Designing a minibinder against the PABC domain of polyadenylate-binding protein

The target was the PABC domain of the cytoplasmic and nuclear polyadenylate-binding protein of Meyerozyma guilliermondii.

Target sequence: PQRDLAAIISTVPVDQQKRILGEELYPKIVATGKAQEPEAAGKITGMMLDLENEEILALLEDDELFENHFEDALTAFEEYKK

Starting binder sequence: MENFSKLFSEELFEILKKIADYADEQGSLEADWDFGVFLARIIKARKNGSMTEEFIEEIIAEAEANGYSEAVDLEELREALREYIQ

Modelled complex:
């Protein structure tokens, strides 16, 4: 039961897969406190959704991997705005 | 180009900002998520040197599918992206 997410993803259409993954990513991104505005957190969530589903699943289970990908996305988002 | 490490030209930044504001105005997290995916693809192509005519067509099609023609002239977006073709 702990790793039901991968099984769920394998049973749904592709457009629902990203929605499900986004629902898992968004709270984790907000919890970092580094994307303080809701619209920034949403856009960074989308940036991380551009990864392959297998990569997203891995980073949801590994805090160090999550932090690495999140920092990359945050840096890119800030570079875009500069 | 310039000595500073700017990711995008002023023209492209202004276009992307208008799209970002449009996404915010839709009032849903999914609209912001869609913009994030869109932006990440453009950033990757810019940084990886993979900006091609074919990629730009894909970006324009995505922009149309996401409704961004409501916010910007997509021909201006196309021309701004063409600046980064090898």

All structures and binding changes were computed, and none was confirmed by measurement.

1. The first variant changed the binder from L to Y at position 16, V to L at 37, L to W at 39 and I to M at 43. The takeaway was that predicted binding deteriorated sharply. In the starting design, binder L16 and L39 lay against target Y80, V37 against target G46, and I43 against target A76. The variant could not be placed reliably on the target, so crowding by the larger side chains was only a possible explanation. The starting design remained the parent sequence, the base for further substitutions.

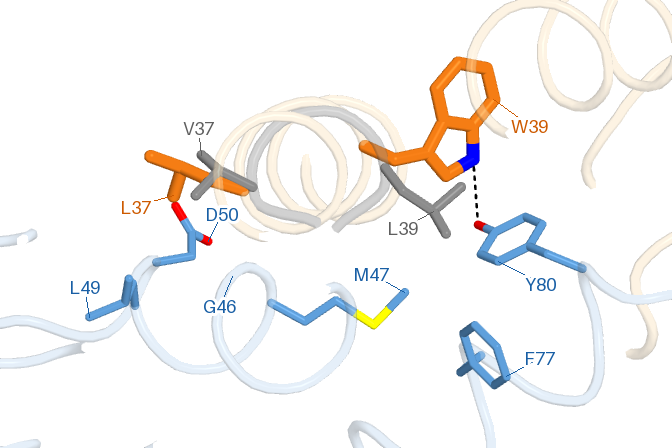
V to L at position 37 and L to W at 39 near target G46, L49 and Y80, with old side chains gray, new ones orange and target residues blue. The close-ups each come from a single predicted structure, whose polar contacts are dashed; the discussion ignores those that don't recur across predictions.

2. Checked in silico, A to S at position 40 with R to K at 41 looked like an upgrade. Binder S40 kept alanine's contacts with target M47 and D50 and added a hydrogen bond to D50, while binder K44 gained one to that aspartate's backbone. Position 41 only grazed target D50 with either side chain, so the small hydroxyl beside the carboxylate seemed the likelier source of the gain. Both substitutions entered the parent sequence.

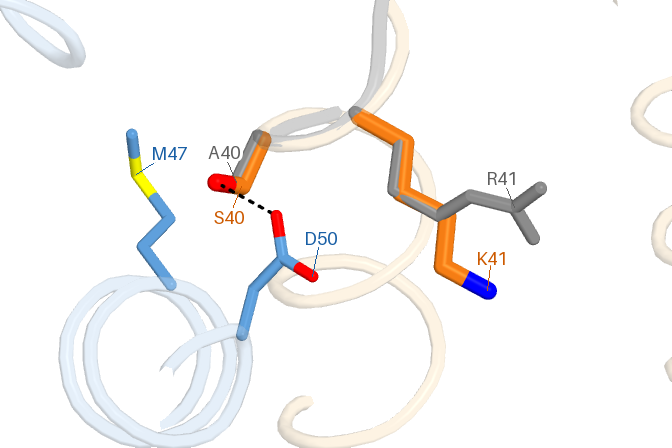
A to S at position 40 and R to K at 41, beside target M47 and D50.

3. The modeled complex suggested that D to E at position 24, E to R at 30 and S to K at 40 greatly loosened binding relative to the parent sequence. Binder E24 preserved the salt bridge to target K43 but brought its charge close to target E39. At position 30, a salt bridge to target R19 gave way to two neighboring positive charges, and binder K40 lacked serine's hydrogen bond to target D50. Repulsion and the missing bond plausibly acted together. The variant was discarded.

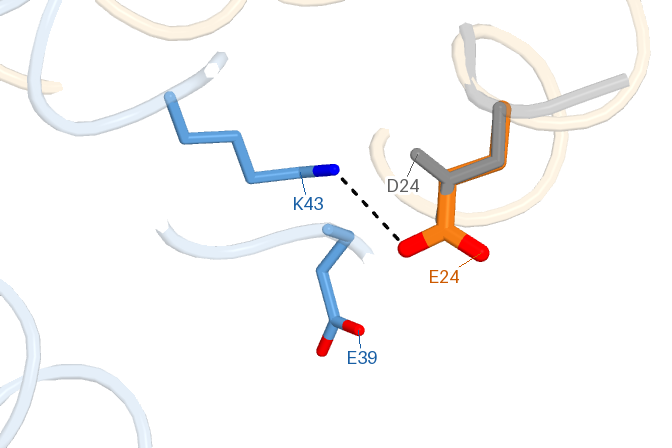
D to E at position 24, beside target E39 and K43.

4. For L to I at position 16 with W to Q at 33, the takeaway was a large loss of predicted binding. Binder W33 had spread across target R19, G22, E23, G42, T45 and L49, whereas glutamine reached only G42 and T45. Glycines leave room on a helix surface for a flat ring, and a flexible, polar side chain probably filled that space poorly. Binder I16 also lost leucine's contact with target Y80. The parent sequence stood.

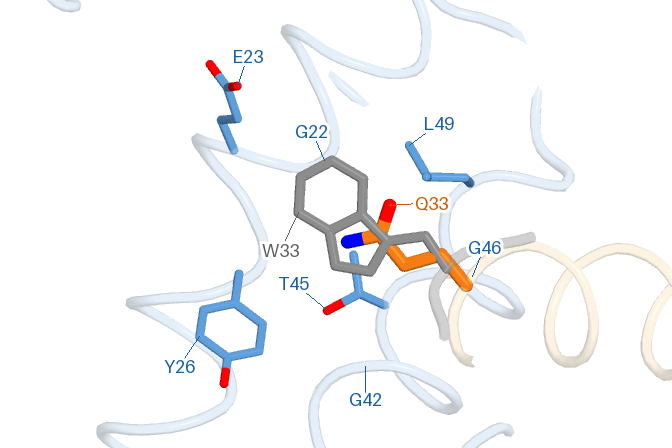
W to Q at position 33, among target G22, Y26, G42, T45 and L49.

5. In silico, L to G at position 7, V to R at 37 and K to R at 41 looked like a downgrade. Binder L7 had rested on target E79 and Y80, but glycine hardly met the target. Binder R37 reached beyond target G46 to K18 and L49, while position 41 stayed peripheral. The extra reach apparently did not offset the lost packing, or the loss of the bond from binder K44 to the target D50 backbone. Nothing was carried forward.

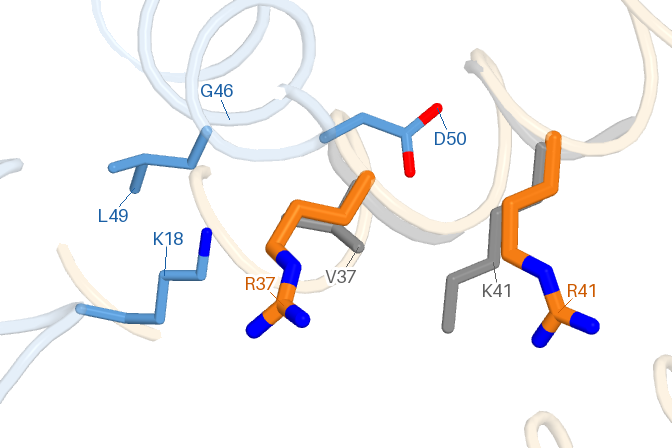
V to R at position 37 and K to R at 41, near target K18, G46, L49 and D50.

6. Modeling suggested that F to Q at position 13, W to F at 33 and V to I at 37 tightened binding. Binder Q13 replaced packing against target Y80 and K81 with hydrogen bonds to the backbone of target Y80, K81 and K82. Binder F33 kept a ring over target G22 and G42, trading target R19 and E23 for Y26. Binder I37 added nonpolar contact with target L49 and a main-chain hydrogen bond with target G46. Any of these could have helped, and all three joined the parent sequence.

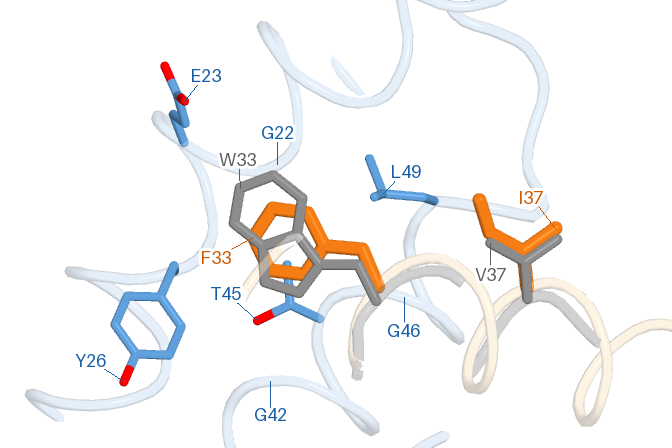
W to F at position 33 and V to I at 37, against target G22, Y26, G42, G46 and L49.

7. The takeaway for L to Y at position 7 with I to T at 37 was weaker predicted binding. Binder Y7 merely brushed target A76 and E79, giving up leucine's packing. Binder T37 made an extra hydrogen bond to the target G46 backbone but no longer packed against G46 or L49, hinting that nonpolar contact mattered more here. Binder Q13 and L16 also lost their contacts with target Y80. The parent sequence was retained.

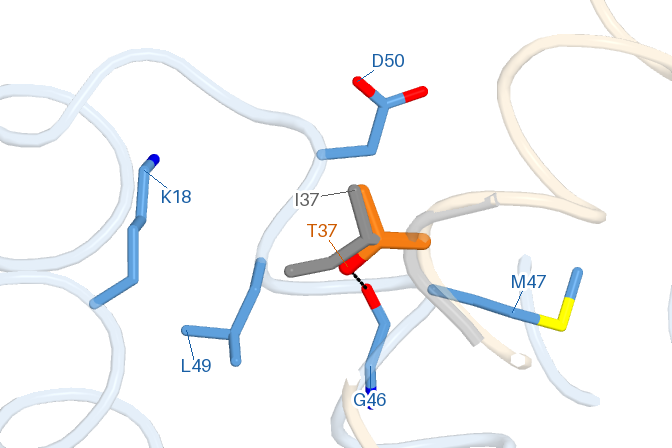
I to T at position 37, near target G46, M47 and L49.

8. Checked computationally, L to M at position 16, D to H at 32 and K to N at 44 looked like a wash. Binder M16 made less contact with target Y80 than leucine had. Binder H32 gave up the salt bridge to target K43 but added packing with target E39, and binder N44 hydrogen-bonded to target D50 without lysine's salt bridge. Those bridges may have been dispensable, or new contacts from binder N3 and F4 may have compensated. The variant was not adopted.

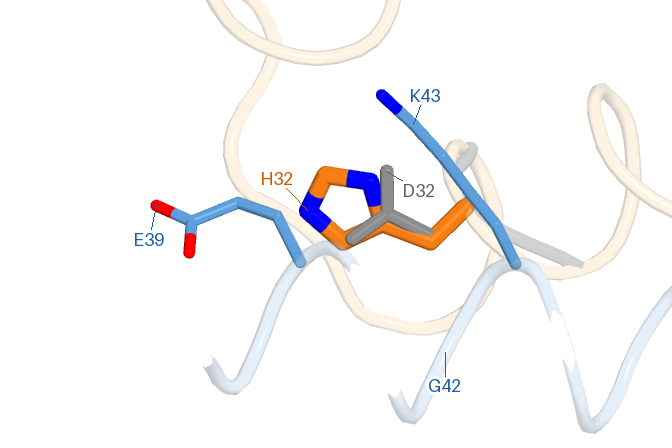
D to H at position 32, beside target E39, G42 and K43.

9. The modeled complex indicated that L to V at position 16 with F to H at 33 loosened binding. The shorter binder V16 scarcely reached target Y80. Binder H33 still covered the target glycines but lost target Y26. As with glutamine, a more polar side chain seemed to suit this patch less well, although both variants also altered position 16. The parent sequence was unchanged.

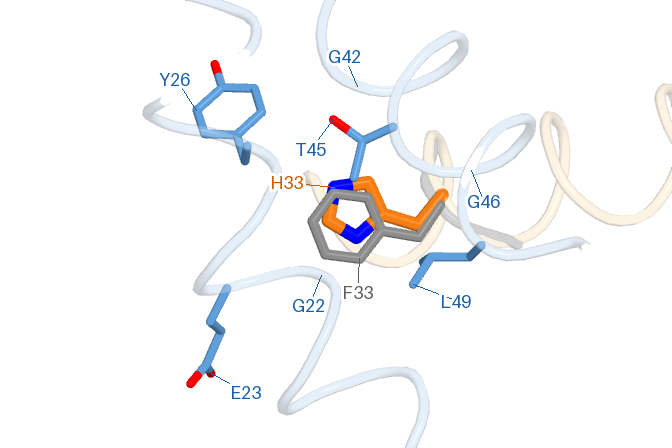
F to H at position 33, among target G22, Y26, G42, T45 and L49.

10. For K to F at position 17, A to S at 20, D to L at 32 and E to Q at 83, the takeaway was improved predicted binding. Two marginal positions became engaged: binder F17 settled against target Y80 and K81, and binder S20 hydrogen-bonded to target K43. Binder L32 lost the salt bridge to that lysine but lay along target E39, G42 and K43, a reminder that charged side chains also have nonpolar stems. Position 83 made no lasting contact before or after. No substitution could be credited alone, and all four entered the parent sequence.

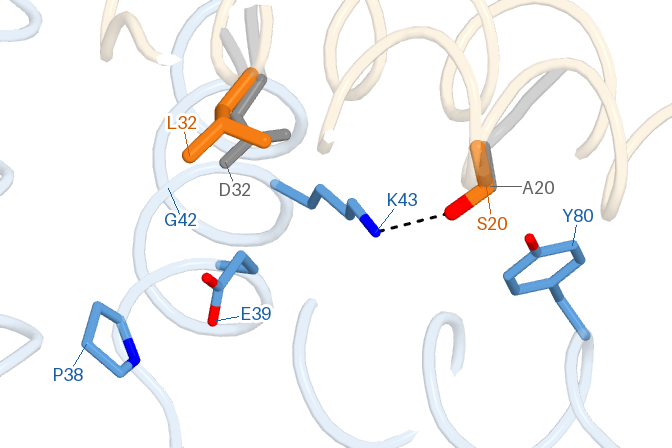
D to L at position 32 and A to S at 20, near target E39, G42, K43 and Y80.

11. In silico, S to W at position 20 with D to Q at 24 looked like a severe downgrade. Binder W20 touched target K43, F77, Y80 and K81 but lost serine's hydrogen bond, and Q24 reduced the salt bridge with target K43 to a hydrogen bond. Binder L7 and Q13 lost contacts with target Y80, so the bulky ring may have disturbed the surrounding fit. Neither substitution was kept.

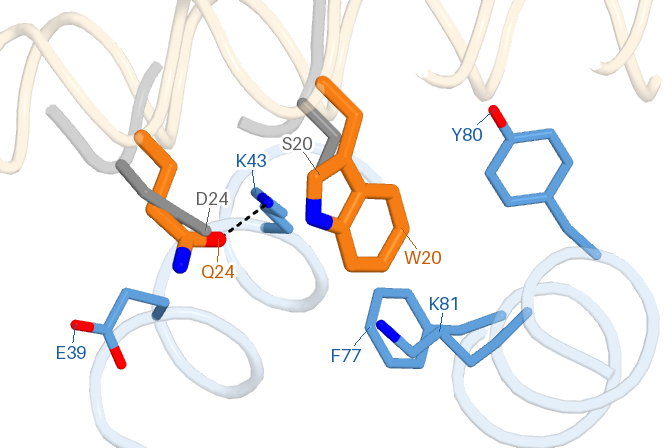
S to W at position 20 and D to Q at 24, near target E39, K43, F77 and Y80.

12. Modeling suggested that G to S at position 36, I to Y at 37, L to R at 39 and K to H at 44 greatly loosened binding. In the parent sequence, binder G36 skimmed target K43, G46 and M47, while I37, L39 and K44 engaged target G46, Y80 and D50, respectively. No dependable complex emerged, so there were no new contacts to explain the loss. Added bulk or misplaced charge were possible causes. The variant was dropped.

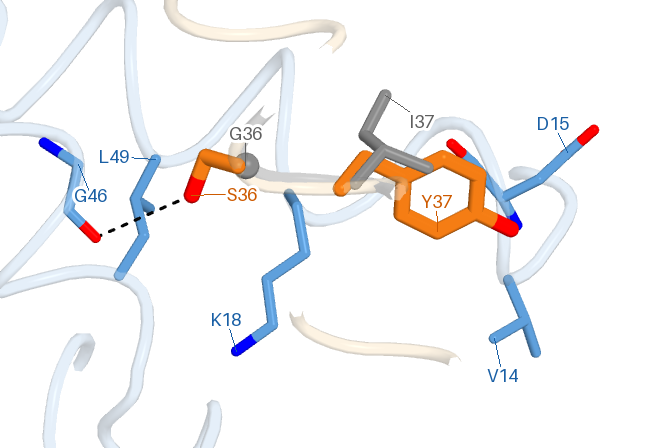
I to Y at position 37 and G to S at 36, with the old binder overlaid on the new pose near target K18, G46 and L49.

13. The takeaway for D to S at position 24, E to D at 30 and I to F at 43 was that predicted binding held about steady. Binder S24 met target K43 through a hydrogen bond instead of a salt bridge. Binder D30 gained a salt bridge to target R19 but approached the like charge of target E23, and binder F43 extended its packing from target A76 to E79. Gains and losses seemed to cancel, and the parent sequence stayed.

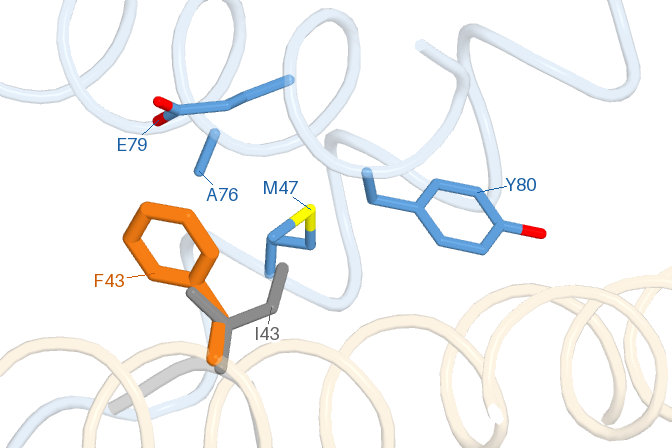
I to F at position 43, near target M47, A76, E79 and Y80.

14. Checked in silico, F to M at position 35, S to I at 40 and K to Y at 41 looked like a downgrade. Position 35 still touched target K43, and position 41 remained marginal. Binder I40 kept the packing against target M47 and D50 but lost the hydrogen bond, as lysine had, again pointing to the value of serine. Bonds from binder I37 and K44 to the target backbone also disappeared. The variant was set aside.

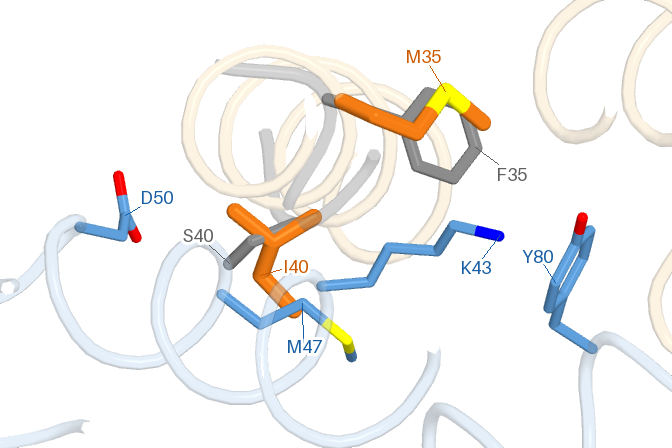
S to I at position 40 and F to M at 35, near target K43, M47, D50 and Y80.

The best design overall was variant 10, which carried the substitutions of variants 2 and 6 and was predicted to bind far better than the start.

Final binder sequence: MENFSKLFSEELQEILFKISDYADEQGSLEALFDFGIFLSKIIKARKNGSMTEEFIEEIIAEAEANGYSEAVDLEELREALRQYIQ

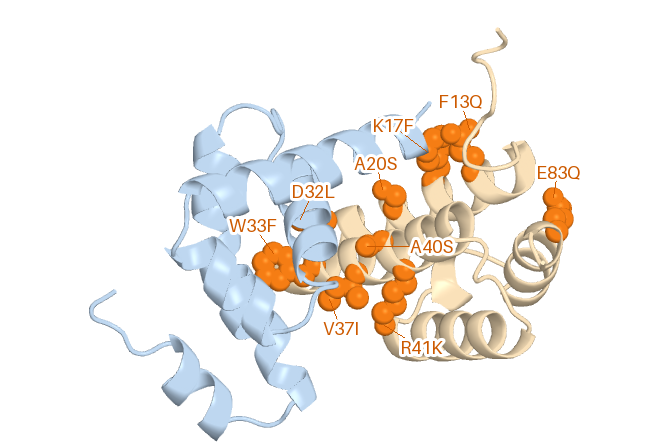
The whole final complex, with the target pale blue, the binder pale orange and side chains that differ from the start as orange spheres.

The predictions favored a binder whose second helix presented a nonpolar aromatic ring at position 33 over target G22 and G42, flanked by L32 and I37. Along that helix, binder S40 and K44 bonded to target D50, L39 and I43 covered target Y80 and A76, and K47 paired with target E79. From the first helix, the favored design met target K43 with a small S20 and an acidic D24. It surrounded target Y80 with nonpolar L7, F8, L16 and F17, while Q13 bonded to the nearby target backbone.

Because substitutions always came in groups, these preferences remained inferences. The predictions argued against polar replacements at binder positions 33 and 37, large side chains at 20 and 40, a positive charge facing target R19, and several enlargements at once across positions 36 to 39.